Q: The target is the SpoVT-AbrB domain-containing protein, with this sequence: MPQINKGGKYVFGWSPISRDLHIKIPDEIILEYDLLKEGKLILISGSKTSGGFVVSRLDLIKQSIMKGLLTDYPDIEDYSLPEGKCVKYKGRHYCWVKINTNGILKLPEETAECFDVKENDKLLSIRGSNIGFVLAVKGPIVESANNYDGIIEEYIC

The starting minibinder is: MLSNIDFDSLSFEQFDELFSEYSSKGQADEFIARAIKSPSARAKIARAIKKYEAAGYDPPLFDEYLDLIKELEQ

A: Every structure and effect described here comes from computation, and none rests on a binding measurement.

Q: The first candidate is D67P, in the binder's fourth helix. How does it fare?

A: It is predicted to be neutral. Asp67 only grazes the target's Lys90, and proline makes no lasting contact. The binder loses hydrogen bonds to the target's Ser50 but gains one to its Tyr89. The starting design remains the current lead.

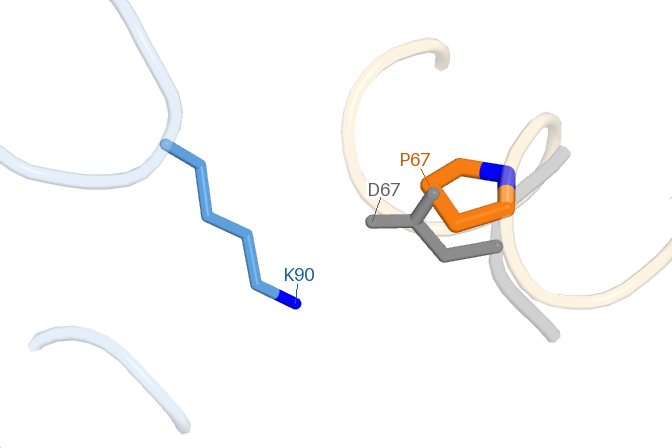
D67P near the target's Lys90, with the old side chain in gray, the new one in orange and target residues in blue. Dashes in these pictures mark polar contacts in a single prediction; a bond that most other predictions lack is treated as absent in the text.

Q: What about K25Q, in the first helix?

A: Predicted binding is unchanged. Lysine and glutamine both just brush the target's Arg127, so the charge here seems to matter little. Lys25 stays.

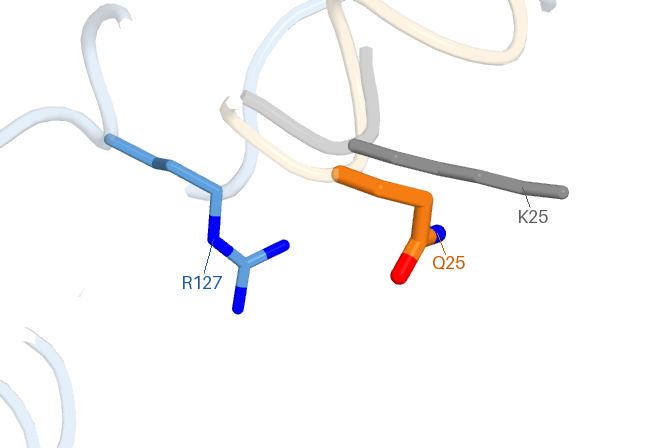
K25Q beside the target's Arg127.

Q: What does E64Y do in the fourth helix?

A: This substitution is predicted to be beneficial. Glu64 lies against the target's Ile65, Met66 and Lys90, forming a salt bridge with the lysine. Tyrosine gives up that bridge but keeps the packing, reaches the target's Tyr89 and hydrogen-bonds to its Tyr94. An uncharged ring plausibly suits this largely nonpolar patch better than a carboxylate. The E64Y candidate becomes the current lead.

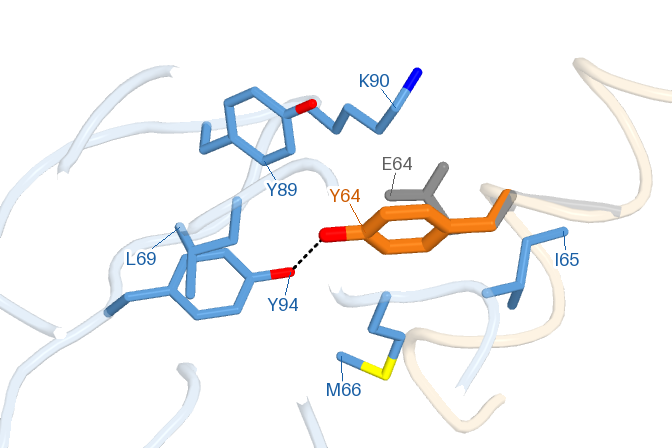
E64Y among the target's Ile65, Met66, Leu69, Tyr89, Lys90 and Tyr94.

Q: And Y65F, at the next binder position?

A: It is predicted to be severely damaging. The binder's Tyr65 rests against the target's Ile65, and with phenylalanine the calculation finds no reliable way to place the binder. Only a hydroxyl is removed, and it has no modelled hydrogen bond to the target, so the contacts do not explain the result. Tyr65 is kept.

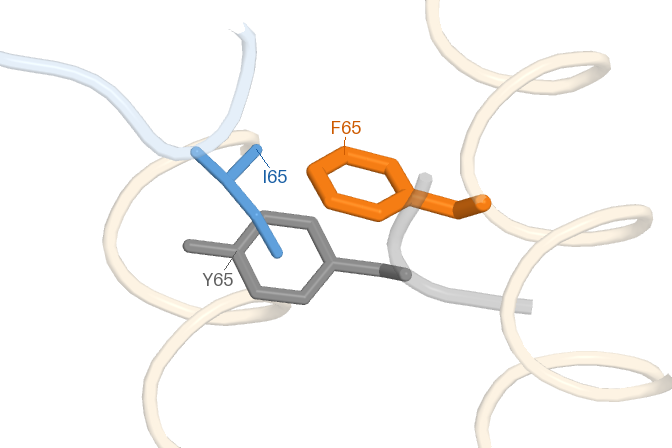
Y65F next to the target's Ile65.

Q: How does L61S, in the same helix, turn out?

A: This candidate is expected to be a much stronger binder. Leu61 contacts the target's Met66 and Ile131, whereas serine stays against Met66 and hydrogen-bonds to the target's Ser129. The binder's Asp29 also gains hydrogen bonds to Ser129 and Asn130, although its Asp67 loses a salt bridge to Lys90. A small polar side chain may let the binder settle against this polar target loop. The current lead now carries L61S+E64Y.

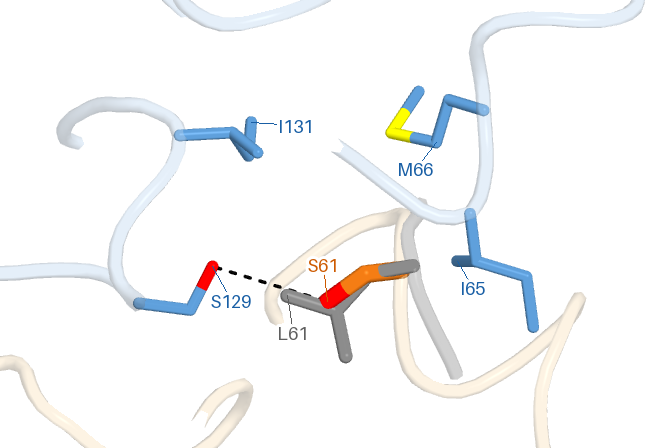
L61S with the target's Ile65, Met66, Ser129 and Ile131.

Q: What happens with D58T, in the loop before the fourth helix?

A: Predicted binding is reduced. Asp58 hydrogen-bonds to the target's Ser47 and Ser50, while threonine still touches Ser47 but makes neither bond. Its single hydroxyl is apparently a poor replacement for a carboxylate, which can accept hydrogen bonds through both oxygens. Asp58 stays.

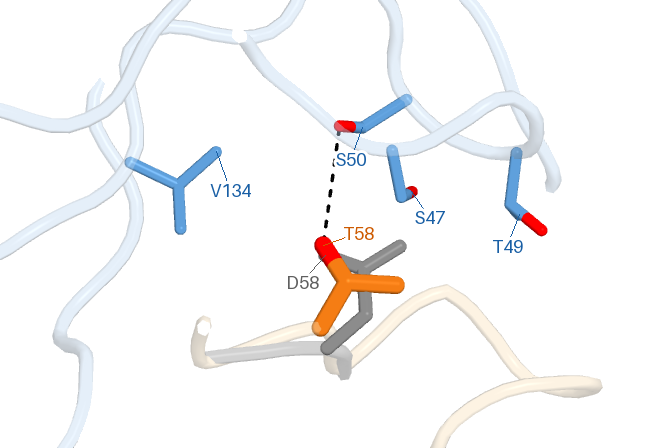
D58T near the target's Ser47, Thr49, Ser50 and Val134.

Q: Back at binder position 64, what is the effect of Y64A?

A: It is predicted to be tolerated, with little change. Alanine keeps contact with the target's Ile65 but gives up Met66, Tyr89, Lys90 and the hydrogen bond to Tyr94. Those contacts thus seem dispensable in the current lead, and the earlier gain may owe as much to removing glutamate as to adding a ring. With nothing gained, Tyr64 is retained.

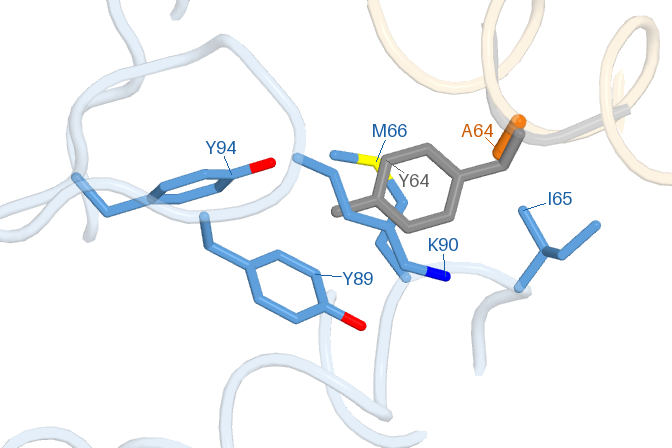
Y64A facing the target's Ile65, Met66, Tyr89, Lys90 and Tyr94.

Q: And Y64D?

A: The calculation disfavors it. Like alanine, aspartate keeps only the contact with the target's Ile65, so lost packing alone cannot account for the difference. Both acidic residues fare worse than tyrosine, which suggests that a negative charge is unwelcome beside this nonpolar surface. Tyr64 stays.

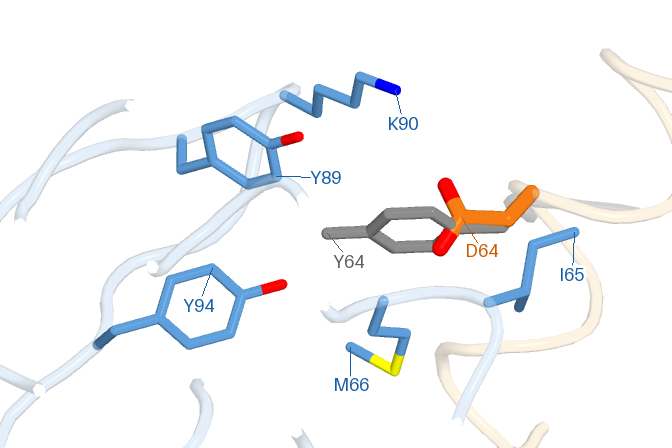
Y64D with the target's Ile65, Met66, Tyr89, Lys90 and Tyr94.

Q: What does G56F do, in the loop after the third helix?

A: It is predicted to be deleterious. Gly56 skims the target's Thr49, Ser50, Pro140 and Ile141. Phenylalanine lies against the target's Lys9 and Ile141, but the binder's Asp29 loses its hold on Asn130. The added bulk may nudge the binder away from that loop, and Gly56 is kept.

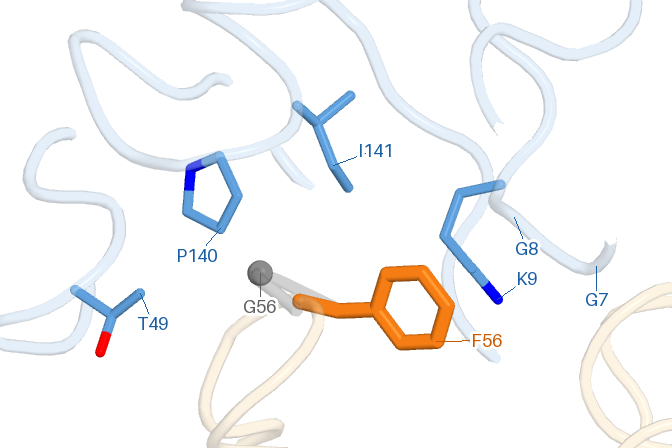
G56F among the target's Gly7, Gly8, Lys9, Thr49, Pro140 and Ile141.

Q: How about P60M, at the start of the fourth helix?

A: A weaker binder is expected. Pro60 nestles among the target's Ile44, Val54, Met66, Arg92 and Ile131. Methionine keeps Val54 and Ile131 but leaves the others, extending along Gly128, Ser129 and Gly132 through Val134. The binder's Tyr57 loses its hydrogen bond to Gly128. The compact, rigid ring probably fits this site better than a long flexible chain, and Pro60 remains.

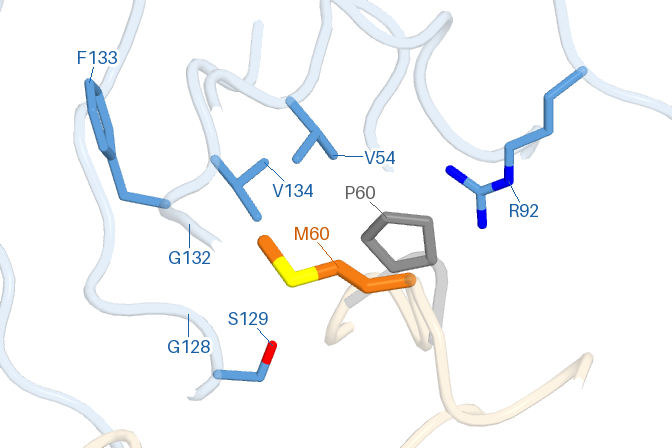
P60M with the target's Val54, Arg92, Gly128, Ser129, Gly132, Phe133 and Val134.

Q: What comes of A54R, in the third helix?

A: The effect is predicted to be neutral. Alanine and arginine alike have only a glancing contact with the target's Pro140, so the long charged side chain appears to find no partner. The current lead keeps Ala54.

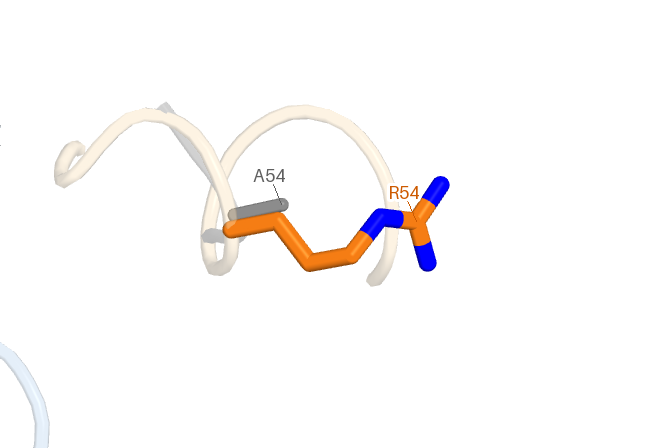
A54R, with no target residue close enough to be drawn.

Q: What about Y57W, in the loop that follows?

A: This candidate is disfavored by the calculation. Tyr57 sits against the target's Gly128 and hydrogen-bonds to its backbone. Tryptophan adds contact with the target's Lys9 and Ile141 and bonds to the backbone of Arg127 instead, while the binder's Pro60 loses touch with Ile131. The larger ring may disturb the neighboring fit, so Tyr57 stays.

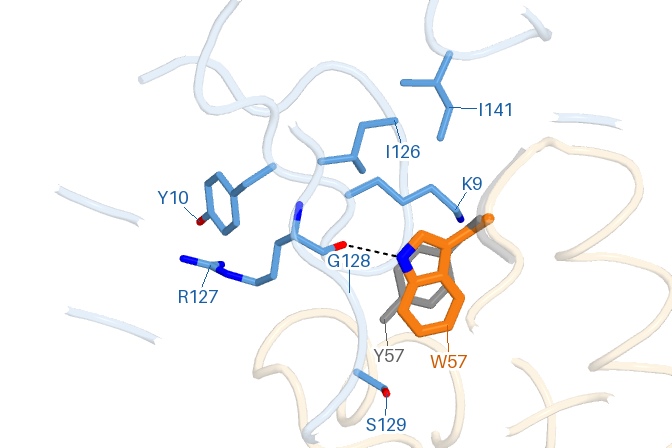
Y57W near the target's Lys9, Tyr10, Ile126, Arg127, Gly128, Ser129 and Ile141.

Q: How does G56K fare in that same loop?

A: Predicted binding is sharply reduced. Lysine makes only marginal contact with the target's Thr49 and Pro140, much as glycine does. Meanwhile, the binder loses hydrogen bonds from Ser24 to Arg127, Asp29 to Asn130 and Tyr57 to Gly128. Since phenylalanine also does poorly, this loop may need glycine's small size or backbone freedom. Gly56 is retained.

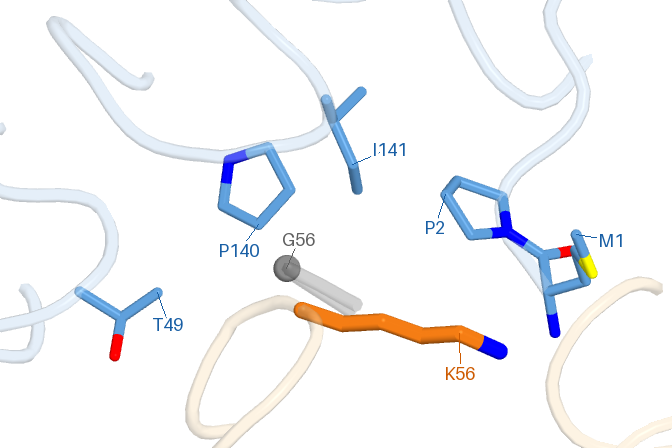
G56K with the target's Met1, Pro2, Thr49, Pro140 and Ile141.

Q: What does S61A do in the fourth helix?

A: It is predicted to be highly damaging. Alanine cannot make Ser61's hydrogen bond to the target's Ser129, and it only brushes the target's Ile65 and Met66. The binder shifts, and its Ser24, Gly26 and Asp29 lose hydrogen bonds to Arg127, Asn130 and Ser129, respectively. Serine outdoes both leucine and alanine, which points to its hydroxyl rather than small size alone. Ser61 stays.

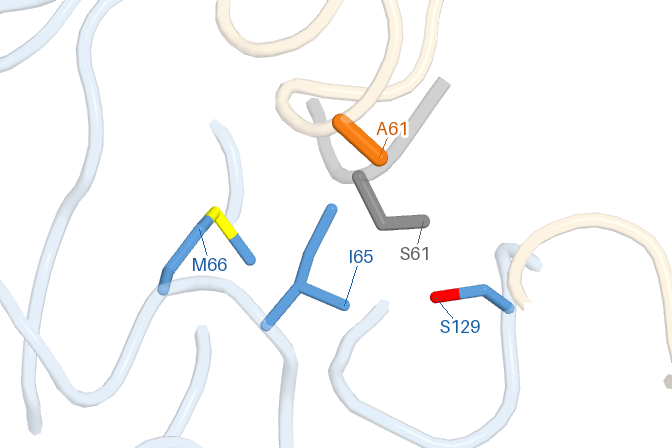
S61A beside the target's Ile65, Met66 and Ser129.

Q: And D29N, in the binder's second helix?

A: It is expected to be a weaker binder. Asp29 hydrogen-bonds to the target's Ser129 and, in part through backbone atoms, to Asn130. Asparagine still bonds to both residues, but the backbone links are gone, and the binder's Glu30 and Tyr57 lose bonds to the same loop. A carboxylate may hold this arrangement better than an amide, and Asp29 is kept.

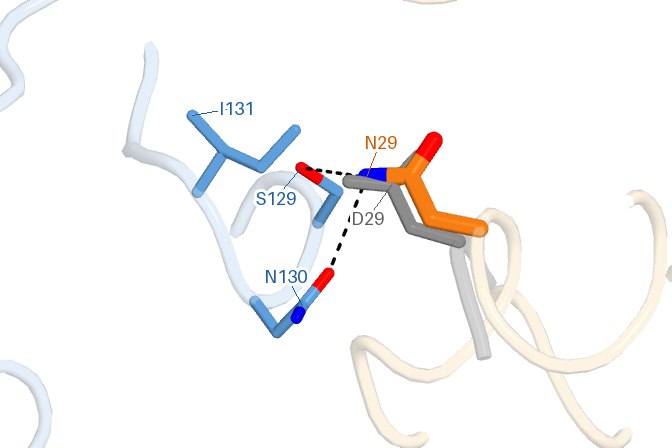
D29N against the target's Ser129, Asn130 and Ile131.

Q: What about D29F?

A: The calculation strongly disfavors it. Phenylalanine leans on the target's Ser129 and Ile131 but makes none of aspartate's hydrogen bonds. The binder's Ser24, Gly26 and Glu30 also lose backbone bonds to that loop. Asparagine's milder penalty is consistent with polar bonding mattering more here than nonpolar contact. Asp29 stays.

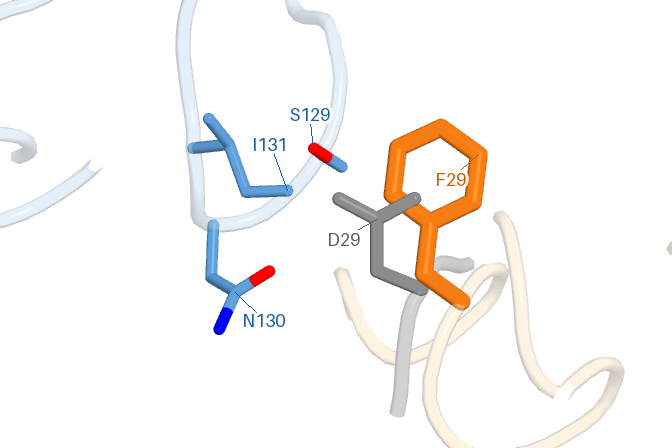
D29F with the target's Ser129, Asn130 and Ile131.

Q: How does E53Y turn out, in the third helix?

A: This substitution is predicted to be deleterious. Glu53 only grazes the target's Thr49, and tyrosine adds just a faint contact with its Arg92, so the local contacts explain little. The cost may lie farther away, where the binder's Asp29 loses its grip on Asn130. Glu53 remains.

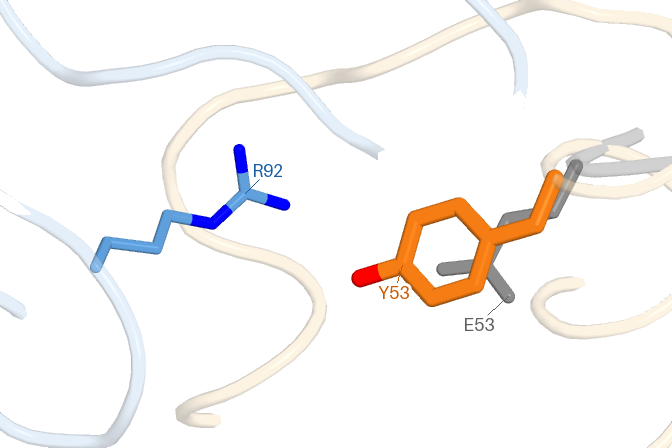
E53Y near the target's Arg92.

Q: What is the effect of P59D, just before the fourth helix?

A: It is predicted to be advantageous. Pro59 lies against the target's Gly128 and Ser129, whereas aspartate only lightly touches its Arg92, Ser129 and Ile131. The binder moves: its Ser24, Gly26 and Asp29 give up hydrogen bonds to the Arg127–Asn130 loop, Asp29 now bonds to the backbone of the target's Ile65, and Asp58 bonds to the backbone of Ser47. The gain probably comes from this repositioning, since Asp59 itself touches so little. This candidate becomes the current lead.

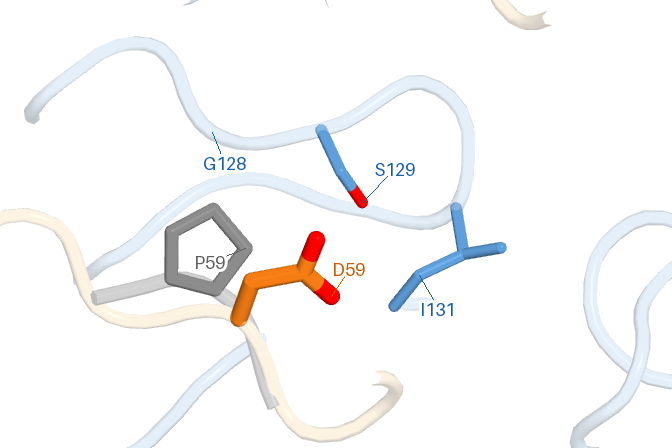
P59D beside the target's Gly128, Ser129 and Ile131.

Q: Which design is best overall?

A: The one carrying P59D+L61S+E64Y, which has a confidently modelled interface and is expected to be a much stronger binder than the starting design. Its sequence is: MLSNIDFDSLSFEQFDELFSEYSSKGQADEFIARAIKSPSARAKIARAIKKYEAAGYDDPSFDYYLDLIKELEQ

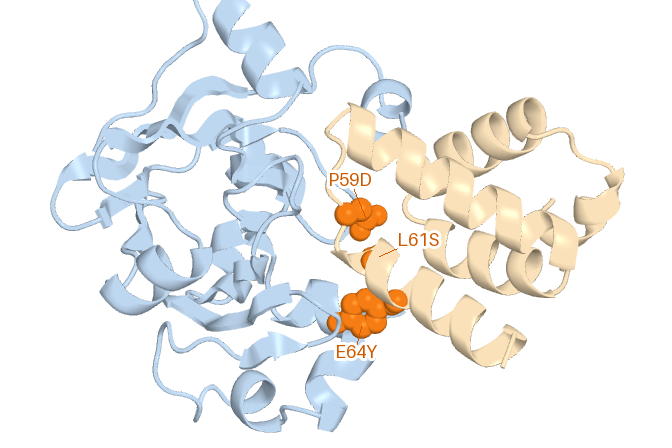
The final complex, with the target in pale blue, the binder in pale orange and the side chains that differ from the start as orange spheres.

Q: What does this target want from a binder?

A: The predictions favor an interface built on the binder's fourth helix and the loop before it. Compact Pro60 fits among the target's Ile44, Val54, Met66 and Arg92, while the binder's Tyr64, Tyr65 and Leu68 gather around the target's Ile65. Tyrosine is strongly preferred to phenylalanine at 65, whereas 64 accepts tyrosine or alanine.

Around this core, the calculation favors glycine at 56, tyrosine at 57, aspartate at 29, 58 and 59, and serine at 61. In the final model, Tyr57 hydrogen-bonds to the backbone of the target's Ser129, Asp58 and Asp63 form salt bridges with its Arg92, and Asp67 pairs with its Lys90. The preferences at the other positions all predate the shift that comes with P59D, which gives Asp29 a new partner and leaves Ser61 without its bond to Ser129, so they may not all carry over.

The predictions advise against an acid at 64, bulkier residues at 53, 56, 57 or 60, and removing the hydrogen-bonding groups at 29, 58 or 61. The substitutions tried at 25, 54 and 67 make little difference.